# Shaping a Nanobody Against a Peptidase

Our target is a peptidase, possibly a single domain of it: MKRYQVTELFQLAKKVYPMLNNCNITIKETNEFSCIVEGNNTYTVTYTNDLGLKHDYYFNNICSYLQDKFKFKDGVKMVKEFELIFSFLHEVGHIINMNKVVNESVYYSNFKNAVYTSQKQAFKTYREIPTESLADASAIEIMSKCNAEIYSMFNNMSI

Our starting binder is a nanobody: QVQLVESGGGLVQPGGSLRLSCAASGFLSGIDDLAWFRQAPGKEREGVSWLNRSSGSPTYVDSVKDRFTISRHNANNTVYLQMNMLKPEDTAIYYCAAVQFRGPNRYTGVLIYWGQGTQVTVSS

The two are predicted to dock like this:
């Protein structure tokens, strides 16, 4: 994703979730996707274009998960770019849902046990943690409501 | 960032014993657990036993409980797996691992550093 595309994605997020206009958000390109709480209503969201060139079971599951949740016209052609978009909007989703979950300790216990069971179970139980699930839902809602704008953005990308 | 060096694998008869060693070094400040995993042919890699770095609390899967003992050297991050009463079903590649639950891998919420693995074969 180019910087102007990330800026446009953030404008789309603000359109769907106007509460984001009340936050001080800095967006930076780094080596990872993250959401950092800097202070009162102040956040840094980071993104990367380096997904790692390694394909693994987790990567294939996130693509399959997104295709199931997001009904995109040409979803197969856009799987890699779609993952970058989802990953950025997921981090914005943490800001949208910042104070909605009080206690998720049971979910973290289940996740920790699943890590020692299998990658499949680790993936499943992590996505089921309420803060993760809410961030996913917000990202999917933005992508679903702004489907035409997102598709237009990718038609302008060099493949 | 984290380096793991394993030793102690080999061929042993049923009912025999082996002791695996793992020296963990590098930047360990974010590591929650030091662990042993194993991978049998045609199976996914699975946890065997792990040791919480903060509490020193050991955990075992049921299939190795009372036969395997995880321990550590007090002065460093060397972890041992004492394997007693070995069975043919214990045959696998055994991996030392350093596990960080709040690591940078946002998709699973966990980052695992792996050793090279050591073969354990239990056969008559």
């Amino acid at each position: 994703m180019k910087r102007y595309q990330v800026t446009e994605l953030f404008q789309l997020a603000k359109k769907v979730y106007p509460m984001l206009n009340n936050c001080n958000i800095t967006i930076k390109e780094t080596n990872e996707f993250s959401c950092i709480v800097e202070g009162n209503n102040t956040y840094t969201v980071t993104y990367t274009n380096d997904l790692g060139l390694k394909h693994d079971y987790y990567f294939n599951n996130i693509c399959s998960y997104l295709q199931d949740k997001f009904k995109f016209k040409d979803g197969v052609k856009m799987v890699k770019e779609f993952e970058l978009i989802f990953s950025f909007l997921h981090e914005v989703g943490h800001i949208i849902n910042m104070n909605k979950v009080v206690n998720e300790s049971v979910y973290y216990s289940n996740f920790k046990n699943a890590v020692y069971t299998s990658q499949k179970q680790a993936f499943k139980t992590y996505r089921e943690i309420p803060t993760e699930s809410l961030a996913d839902a917000s990202a999917i809602e933005i992508m679903s409501k702004c489907n035409a704008e997102i598709y237009s953005m990718f038609n302008n990308m060099s493949i | 960032q984290v380096q793991l060096v394993e030793s102690g694998g080999g061929l042993v008869q049923p009912g025999g014993s082996l002791r695996l060693s793992c020296a963990a070094s590098g930047f360990l400040s974010g590591i929650d657990d030091l662990a042993w995993f194993r991978q049998a042919p045609g199976k996914e890699r699975e946890g065997v036993s792990w040791l919480n770095r903060s509490s020193g609390s050991p955990t075992y899967v049921d299939s190795v409980k009372d036969r395997f003992t995880i321990s550590r050297h007090n002065a460093n991050n060397t972890v041992y797996l004492q394997m007693n009463m070995l069975k043919p079903e214990d045959t696998a590649i055994y991996y030392c691992a350093a596990v960080q639950f709040r690591g940078p891998n946002r998709y699973t919420g966990v980052l695992i550093y792996w050793g090279q693995g050591t073969q354990v074969t239990v056969s008559s």

Residues are numbered sequentially along each chain, without an antibody numbering scheme. Every structure here is computed, and every effect on binding is a judgment from a predicted interface, not a measurement.

The site is mostly helical, with some strand and loop alongside. The target's Tyr116 sits among binder residues Asp33, Phe37, Gly47, Trp50 and Val99. The binder's CDR3 loop reaches across the target's Phe111, Lys112 and Val115 toward its Tyr58 and Arg127. Each step edits the best design so far, which we call the baseline.

## CDR3 and the residues around target Tyr116

We begin with threonine 108 to leucine and valine 110 to isoleucine, both in CDR3. The threonine rests against target Tyr58, the valine against target Phe111 and Val115. Set against the baseline, the variant's predicted binding is inferior. The leucine moves to target Phe59, while the isoleucine keeps the valine's partners and adds Tyr58. Extra hydrophobic bulk brings no reward, and the contacts don't say why.

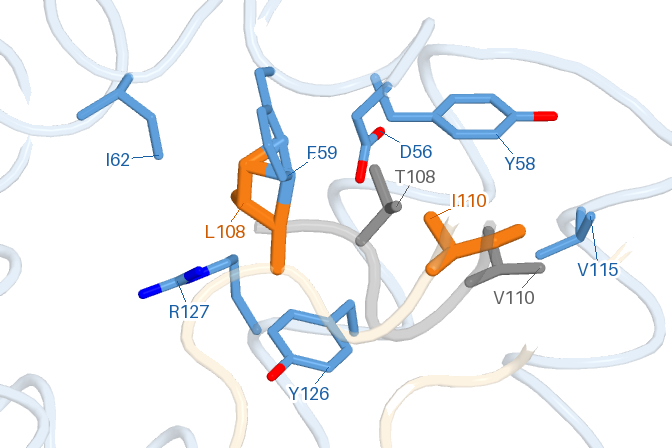
Threonine 108 to leucine and valine 110 to isoleucine near target Tyr58, Phe59 and Val115, with old side chains gray, new ones orange and target residues blue. These views use one predicted model apiece and draw its polar contacts as dashes; the text goes by what most predictions agree on, which may be fewer bonds.

Step two changes tryptophan 50 to phenylalanine in CDR2 and glycine 109 to phenylalanine in CDR3. The tryptophan lies against target Tyr116, and the glycine grazes target Phe111 and Tyr126. Predicted engagement fades sharply, and no reliable placement emerges. The smaller ring may support Tyr116 poorly, or there may be no room for a ring at 109.

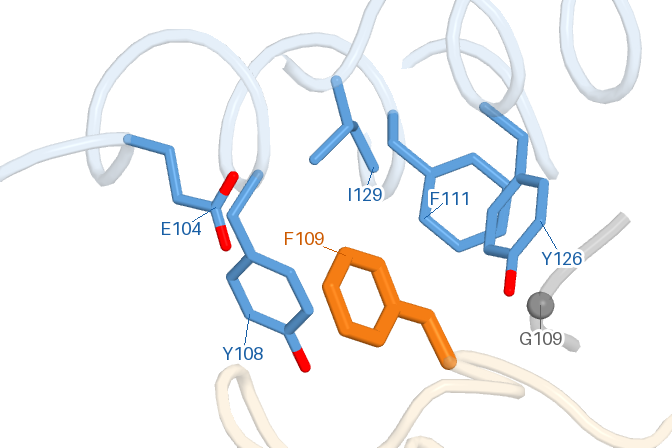
Glycine 109 to phenylalanine, with target Tyr108, Phe111 and Tyr126.

Next come aspartate 33 to leucine in CDR1 and threonine 108 to tryptophan. The aspartate touches and hydrogen-bonds to target Tyr116, while the threonine meets target Tyr58. The variant shows greatly reduced binding in the prediction, with no trustworthy arrangement of the complex. Leucine's side chain cannot make that hydrogen bond, though the bulky tryptophan could also be responsible.

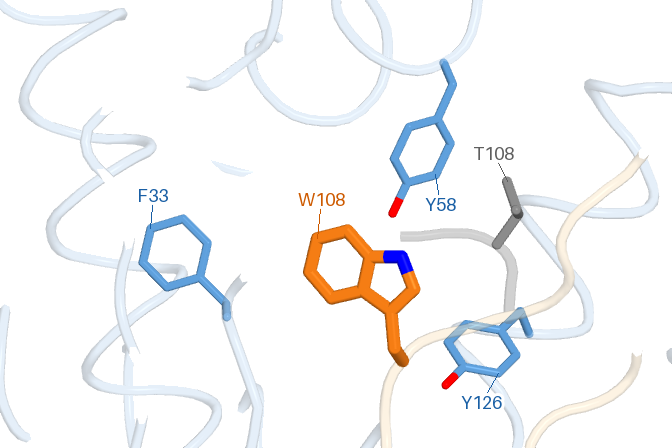
Threonine 108 to tryptophan, overlaid on the baseline pose beside target Phe33, Tyr58 and Tyr126.

Now take tyrosine 107 to leucine and leucine 111 to proline. The tyrosine contacts target Ile62, and its backbone bonds to target Arg127. The leucine has no lasting partner. In this model, the edits appear to leave the binder worse at binding. Residue 107 relocates to target Cys35 and His94, the proline brushes target His55, and binder Val110 loses target Val115. Proline's constrained backbone may be rearranging the loop.

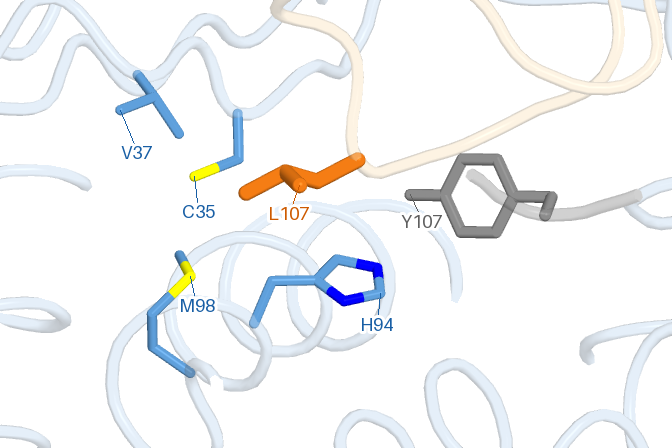
Tyrosine 107 to leucine by target Cys35, Val37, His94 and Met98, with the old binder overlaid on the new pose.

Step five pairs arginine 106 to methionine with threonine 108 to methionine. The arginine only skims target residues such as His90, Glu91 and Tyr126, and the threonine leans on target Tyr58. The predicted call is essentially no effect on binding. Binder Met106 makes a backbone bond to Tyr126, while Met108 just brushes Tyr126 and target Asp56. Neither original side chain seems essential, but the baseline stands.

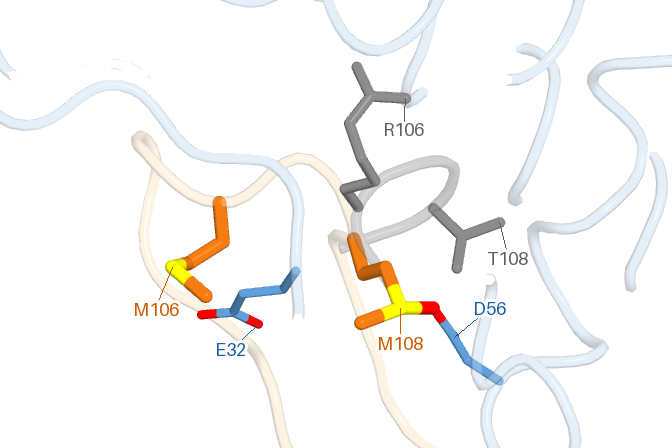
Arginine 106 and threonine 108 to methionine near target Glu32 and Asp56, with the old binder overlaid on the new pose.

Earlier in CDR3, we try valine 99 to tyrosine and phenylalanine 101 to aspartate. The valine touches target Tyr116, and the phenylalanine covers target Phe111, Lys112 and Val115. Compared with the baseline, modelled binding is far inferior, and the binder's position becomes uncertain. Aspartate might seem a good partner for lysine, but it probably sacrifices nonpolar cover. The tyrosine may also crowd Tyr116.

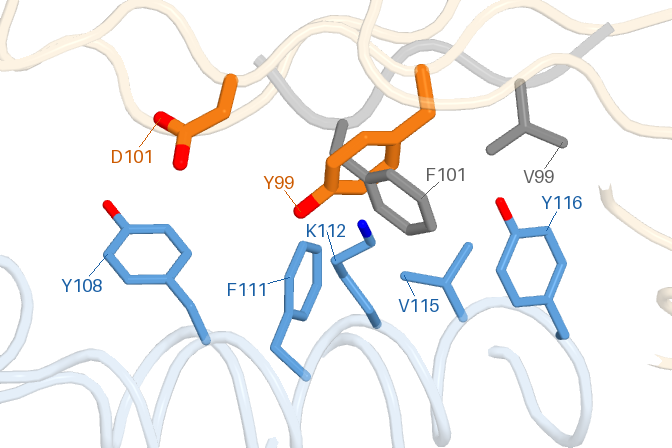
Valine 99 to tyrosine and phenylalanine 101 to aspartate, with target Phe111, Lys112, Val115 and Tyr116.

Step seven makes aspartate 33 to glutamate and tryptophan 50 to leucine, both at residues that press on target Tyr116. Engagement is predicted to fade. The glutamate keeps the hydrogen bond but not the packing, and the leucine still reaches Tyr116. Binder Val99 loses that tyrosine, and Val110 loses target Val115. The pocket seems to depend on shape as well as chemistry.

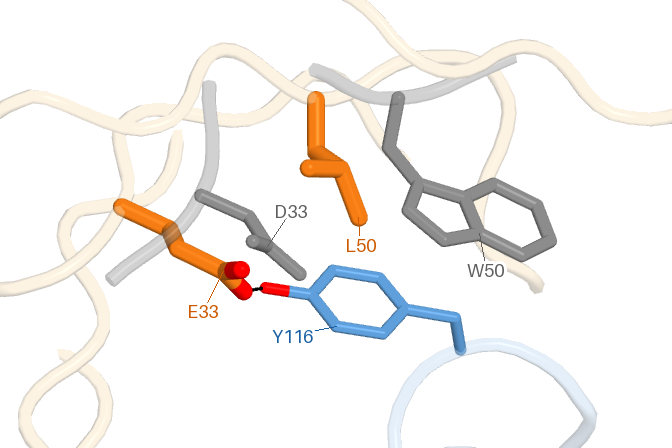
Aspartate 33 to glutamate and tryptophan 50 to leucine around target Tyr116.

## CDR3 along the target's helices and strand

Consider proline 104 to aspartate with valine 110 to asparagine. The proline has no regular partner, and the valine sits on target Phe111 and Val115. This variant shows reduced binding in the model. The aspartate finds no partner either, and the asparagine only grazes target Tyr58. The binder shifts, forming backbone bonds to target Cys35 and Val37, but these apparently cannot offset the lost hydrophobic contact.

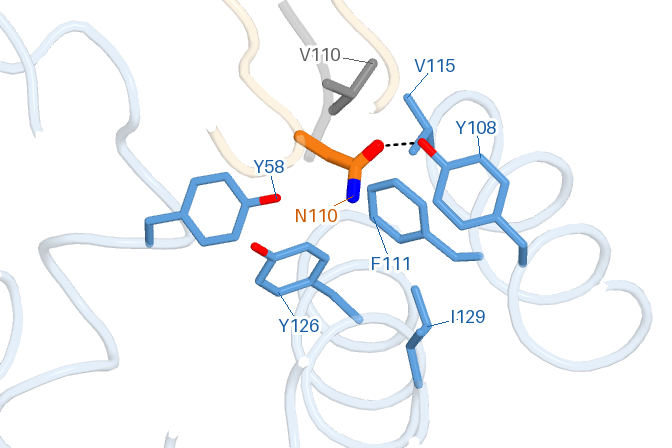
Valine 110 to asparagine, with target Tyr58, Phe111 and Val115.

Step nine combines proline 104 to glycine with arginine 106 to lysine, at positions with little or no target contact. In this model, the binder appears no better or worse at binding. The glycine stays clear of the target, while the lysine forms a salt bridge with target Glu32. Such a bridge may gain little when it competes with water. We still have our starting baseline.

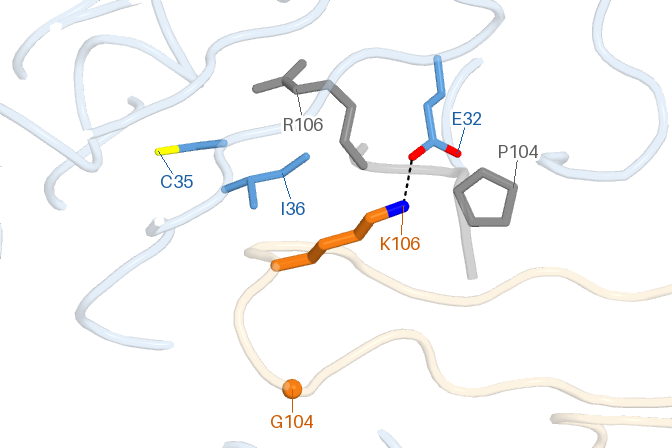
Proline 104 to glycine and arginine 106 to lysine near target Glu32 and Cys35, with the old binder overlaid on the new pose.

Then we have valine 99 to tryptophan, beside target Tyr116, and arginine 106 to serine, where contact is only glancing. The predicted call is a large reduction in binding, with no dependable placement. Since 106 has tolerated other replacements, crowding at 99 is the likelier cause.

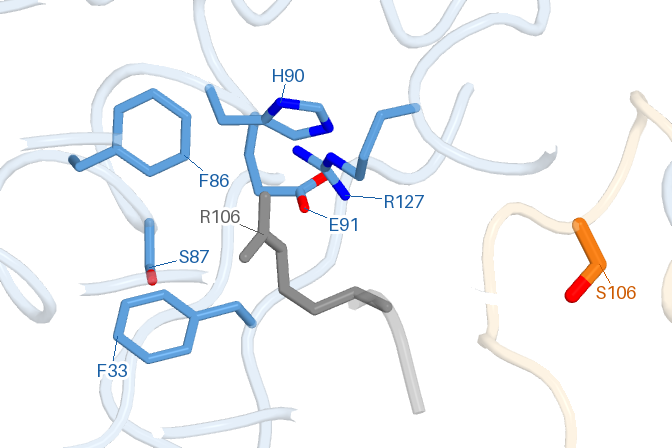
Arginine 106 to serine, overlaid on the baseline pose near target Phe33, His90, Glu91 and Arg127.

Step eleven brings glycine 103 to alanine and asparagine 105 to tyrosine. Neither old residue holds a consistent contact. Set against the baseline, predicted binding is superior, and this becomes our new baseline. The tyrosine nestles against target Cys35, His94 and Met98, pairing backbones with Cys35, and binder Tyr107 now pairs with target Phe33. The ring plausibly anchors the loop along the strand, though the alanine, without a steady contact here, may help shape it.

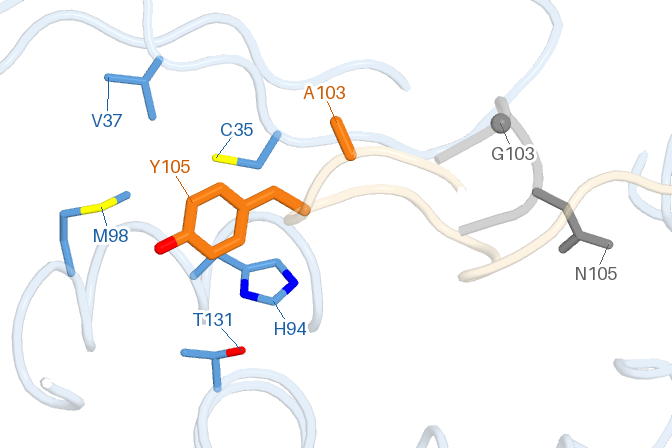
Glycine 103 to alanine and asparagine 105 to tyrosine by target Cys35, His94 and Met98, with the old binder overlaid on the new pose.

From there, we try phenylalanine 101 to threonine and tyrosine 107 to phenylalanine. The former now lies on target Lys112 and Val115, the latter on target Phe33 and Ser87. Modelled engagement drops steeply. The threonine merely brushes target Tyr108, the binder shifts, and its Phe107 takes over target Cys35 from Tyr105. Losing the ring at 101 may let the loop slip, and new salt bridges elsewhere don't rescue it.

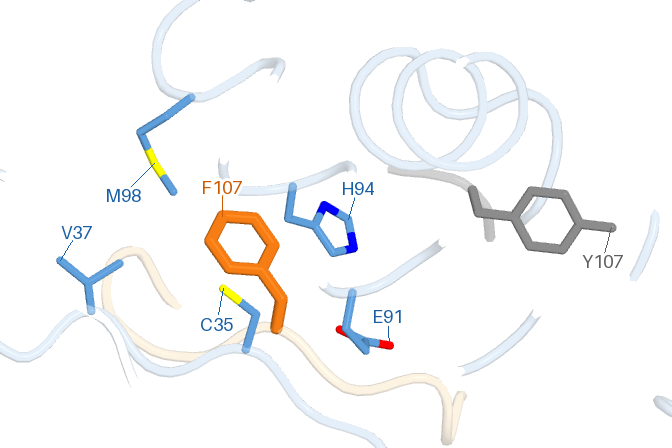
Tyrosine 107 to phenylalanine by target Cys35, His94 and Met98, with the old binder overlaid on the new pose.

Step thirteen is tyrosine 107 to histidine with threonine 108 to glutamate. The tyrosine meets target Phe33 and Ser87, and the threonine now touches target Phe59. The variant shows essentially unchanged binding in the prediction. The histidine contacts target Phe33 and Tyr58, with backbone bonds to target Glu91 and Arg127, and the glutamate rests on Tyr58. This looks like an even trade, so the baseline stays.

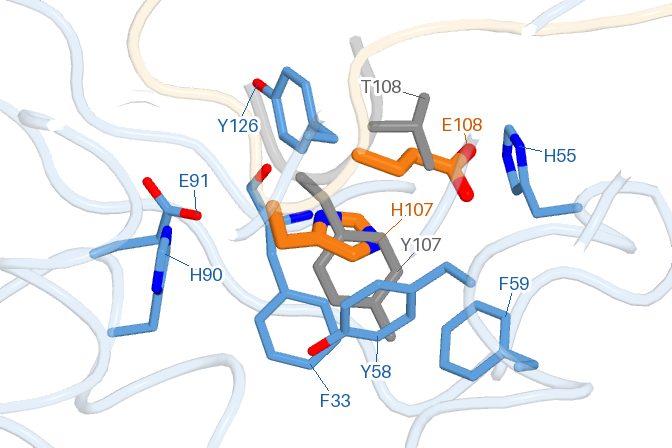
Tyrosine 107 to histidine and threonine 108 to glutamate, with target Phe33, Tyr58, Phe59 and Glu91.

Next are valine 99 to isoleucine, against target Tyr116, and valine 110 to isoleucine, against target Phe111 and Val115. In this model, the edits appear to leave a weaker binder. Both keep their partners, and 110 adds target Phe59. Yet the binder shifts, its Asp33 stops packing against Tyr116, and its Tyr105 loses the backbone bond to target Cys35. Even an extra carbon at each position may disturb a snug fit.

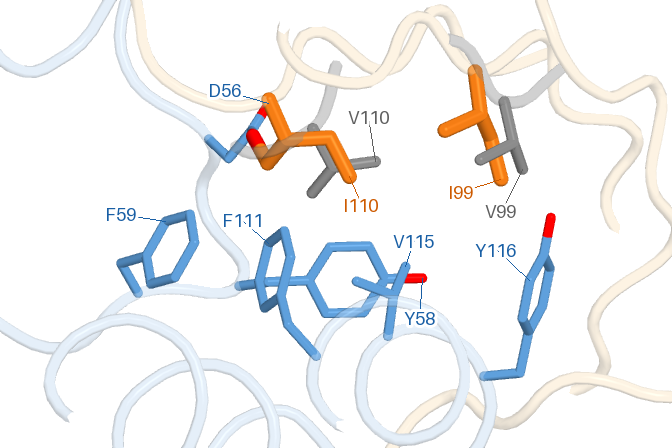
Valines 99 and 110 to isoleucine, with target Phe59, Phe111, Val115 and Tyr116.

Step fifteen changes tryptophan 50 to methionine, at target Tyr116, and phenylalanine 101 to glutamate, at target Lys112 and Val115. The predicted call is much weaker binding, without a credible model of the complex. Both edits trade a flat ring for a flexible chain, probably giving up close packing.

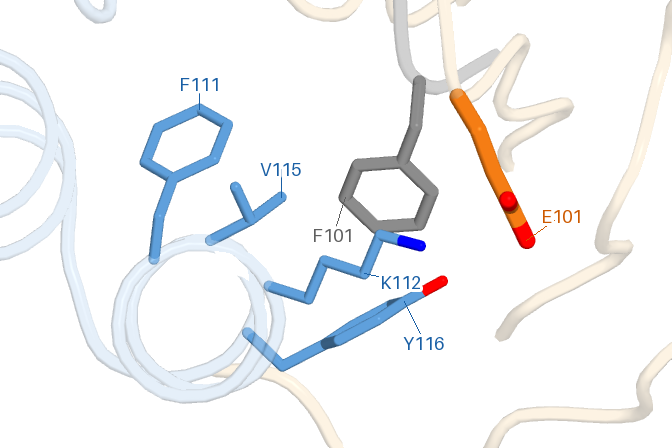
Phenylalanine 101 to glutamate, overlaid on the baseline pose by target Phe111, Lys112, Val115 and Tyr116.

Now comes tyrosine 107 to proline with threonine 108 to tyrosine. The old tyrosine contacts target Phe33 and Ser87, the threonine target Phe59. Compared with the baseline, computed binding is superior, so we carry both edits forward. The proline tucks among target Phe33, Tyr58, Ser87, His90 and Glu91, with a backbone bond to target Arg127. The new tyrosine meets target Tyr58 and Phe59. Proline may fix a turn that presents this ring to its aromatic neighbours.

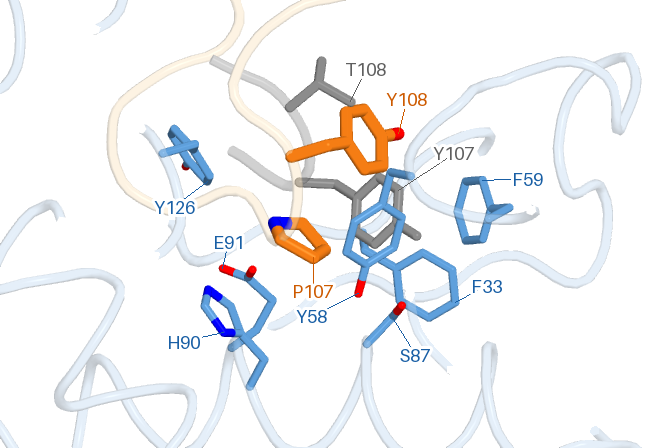
Tyrosine 107 to proline and threonine 108 to tyrosine among target Phe33, Tyr58, Phe59, His90 and Glu91.

## The flanks of the interface

Step seventeen is alanine 103 to arginine and leucine 111 to lysine. In this baseline the alanine touches target Tyr108, while the leucine has no steady partner. Predicted engagement intensifies, and the baseline advances. The arginine holds no lasting contact, and the lysine only brushes target Asp56. However, the binder's own Tyr108 gains target Phe111 and Ala122, plus a hydrogen bond to the backbone of target Phe123. The benefit may be indirect, through how the loop settles.

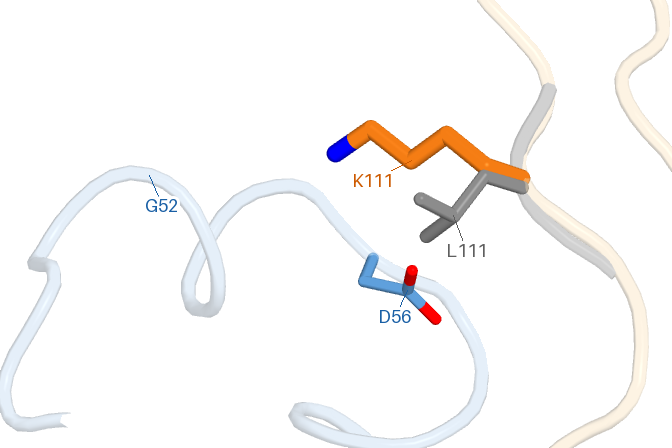
Leucine 111 to lysine, with target Gly52 and Asp56.

Then we take alanine 35 to valine in CDR1 and phenylalanine 101 to histidine. The alanine skims target Tyr116, and the phenylalanine lies on target Lys112 and Val115. The variant shows greatly reduced binding in the model. The valine packs against Tyr116, while the histidine hydrogen-bonds to target Tyr108 and Tyr116 but leaves Val115. The binder shifts, and its Glu44 loses packing with target Ser118 and Lys120. Polar bonds seem a poor substitute for the nonpolar ring, though the valine could share the blame.

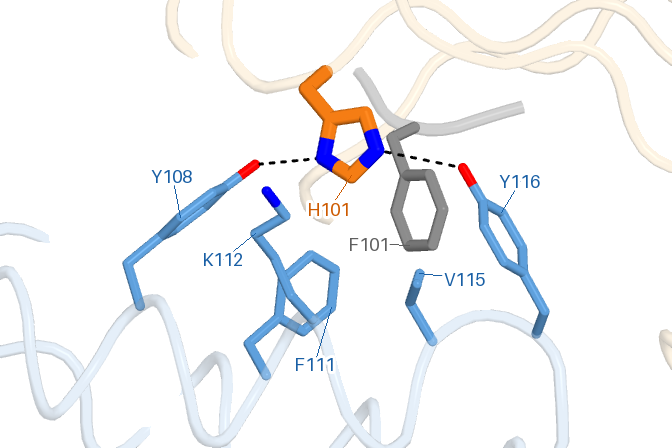
Phenylalanine 101 to histidine, with target Tyr108, Lys112, Val115 and Tyr116.

## The interface as a whole

Our best design comes from step seventeen: QVQLVESGGGLVQPGGSLRLSCAASGFLSGIDDLAWFRQAPGKEREGVSWLNRSSGSPTYVDSVKDRFTISRHNANNTVYLQMNMLKPEDTAIYYCAAVQFRRPYRPYGVKIYWGQGTQVTVSS

It carries Arg103, Tyr105, Pro107, Tyr108 and Lys111. Its interface is modelled with confidence, and it is predicted to bind far better than the start.

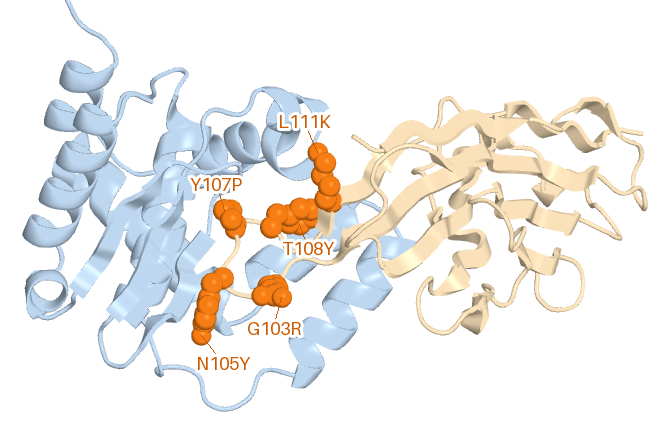
The final complex, with the target pale blue, the binder pale orange and side chains that differ from the start as orange spheres.

So what does this target want? The edits all came in pairs, so single positions are judged by inference. The predictions favor a close-fitting pocket for target Tyr116, with hydrogen-bonding Asp33, broad Trp50 and compact Val99 from the binder, supported by its framework Phe37 and Gly47. They favor nonpolar cover for target Val115, from binder Phe101 and Val110.

Along CDR3, they favor tyrosine at 105 against target Cys35, His94 and Met98, then proline at 107, and tyrosine at 108 among target Tyr58, Phe111, Phe123 and Tyr126. Binder positions 104 and 106 look more forgiving, and positive charges at 103 and 111 suit the final loop.

The predictions argue against enlarging the binder's valines at 99 and 110, shrinking its Trp50, or placing polar side chains at 101 or 110, even when the change brings a new hydrogen bond.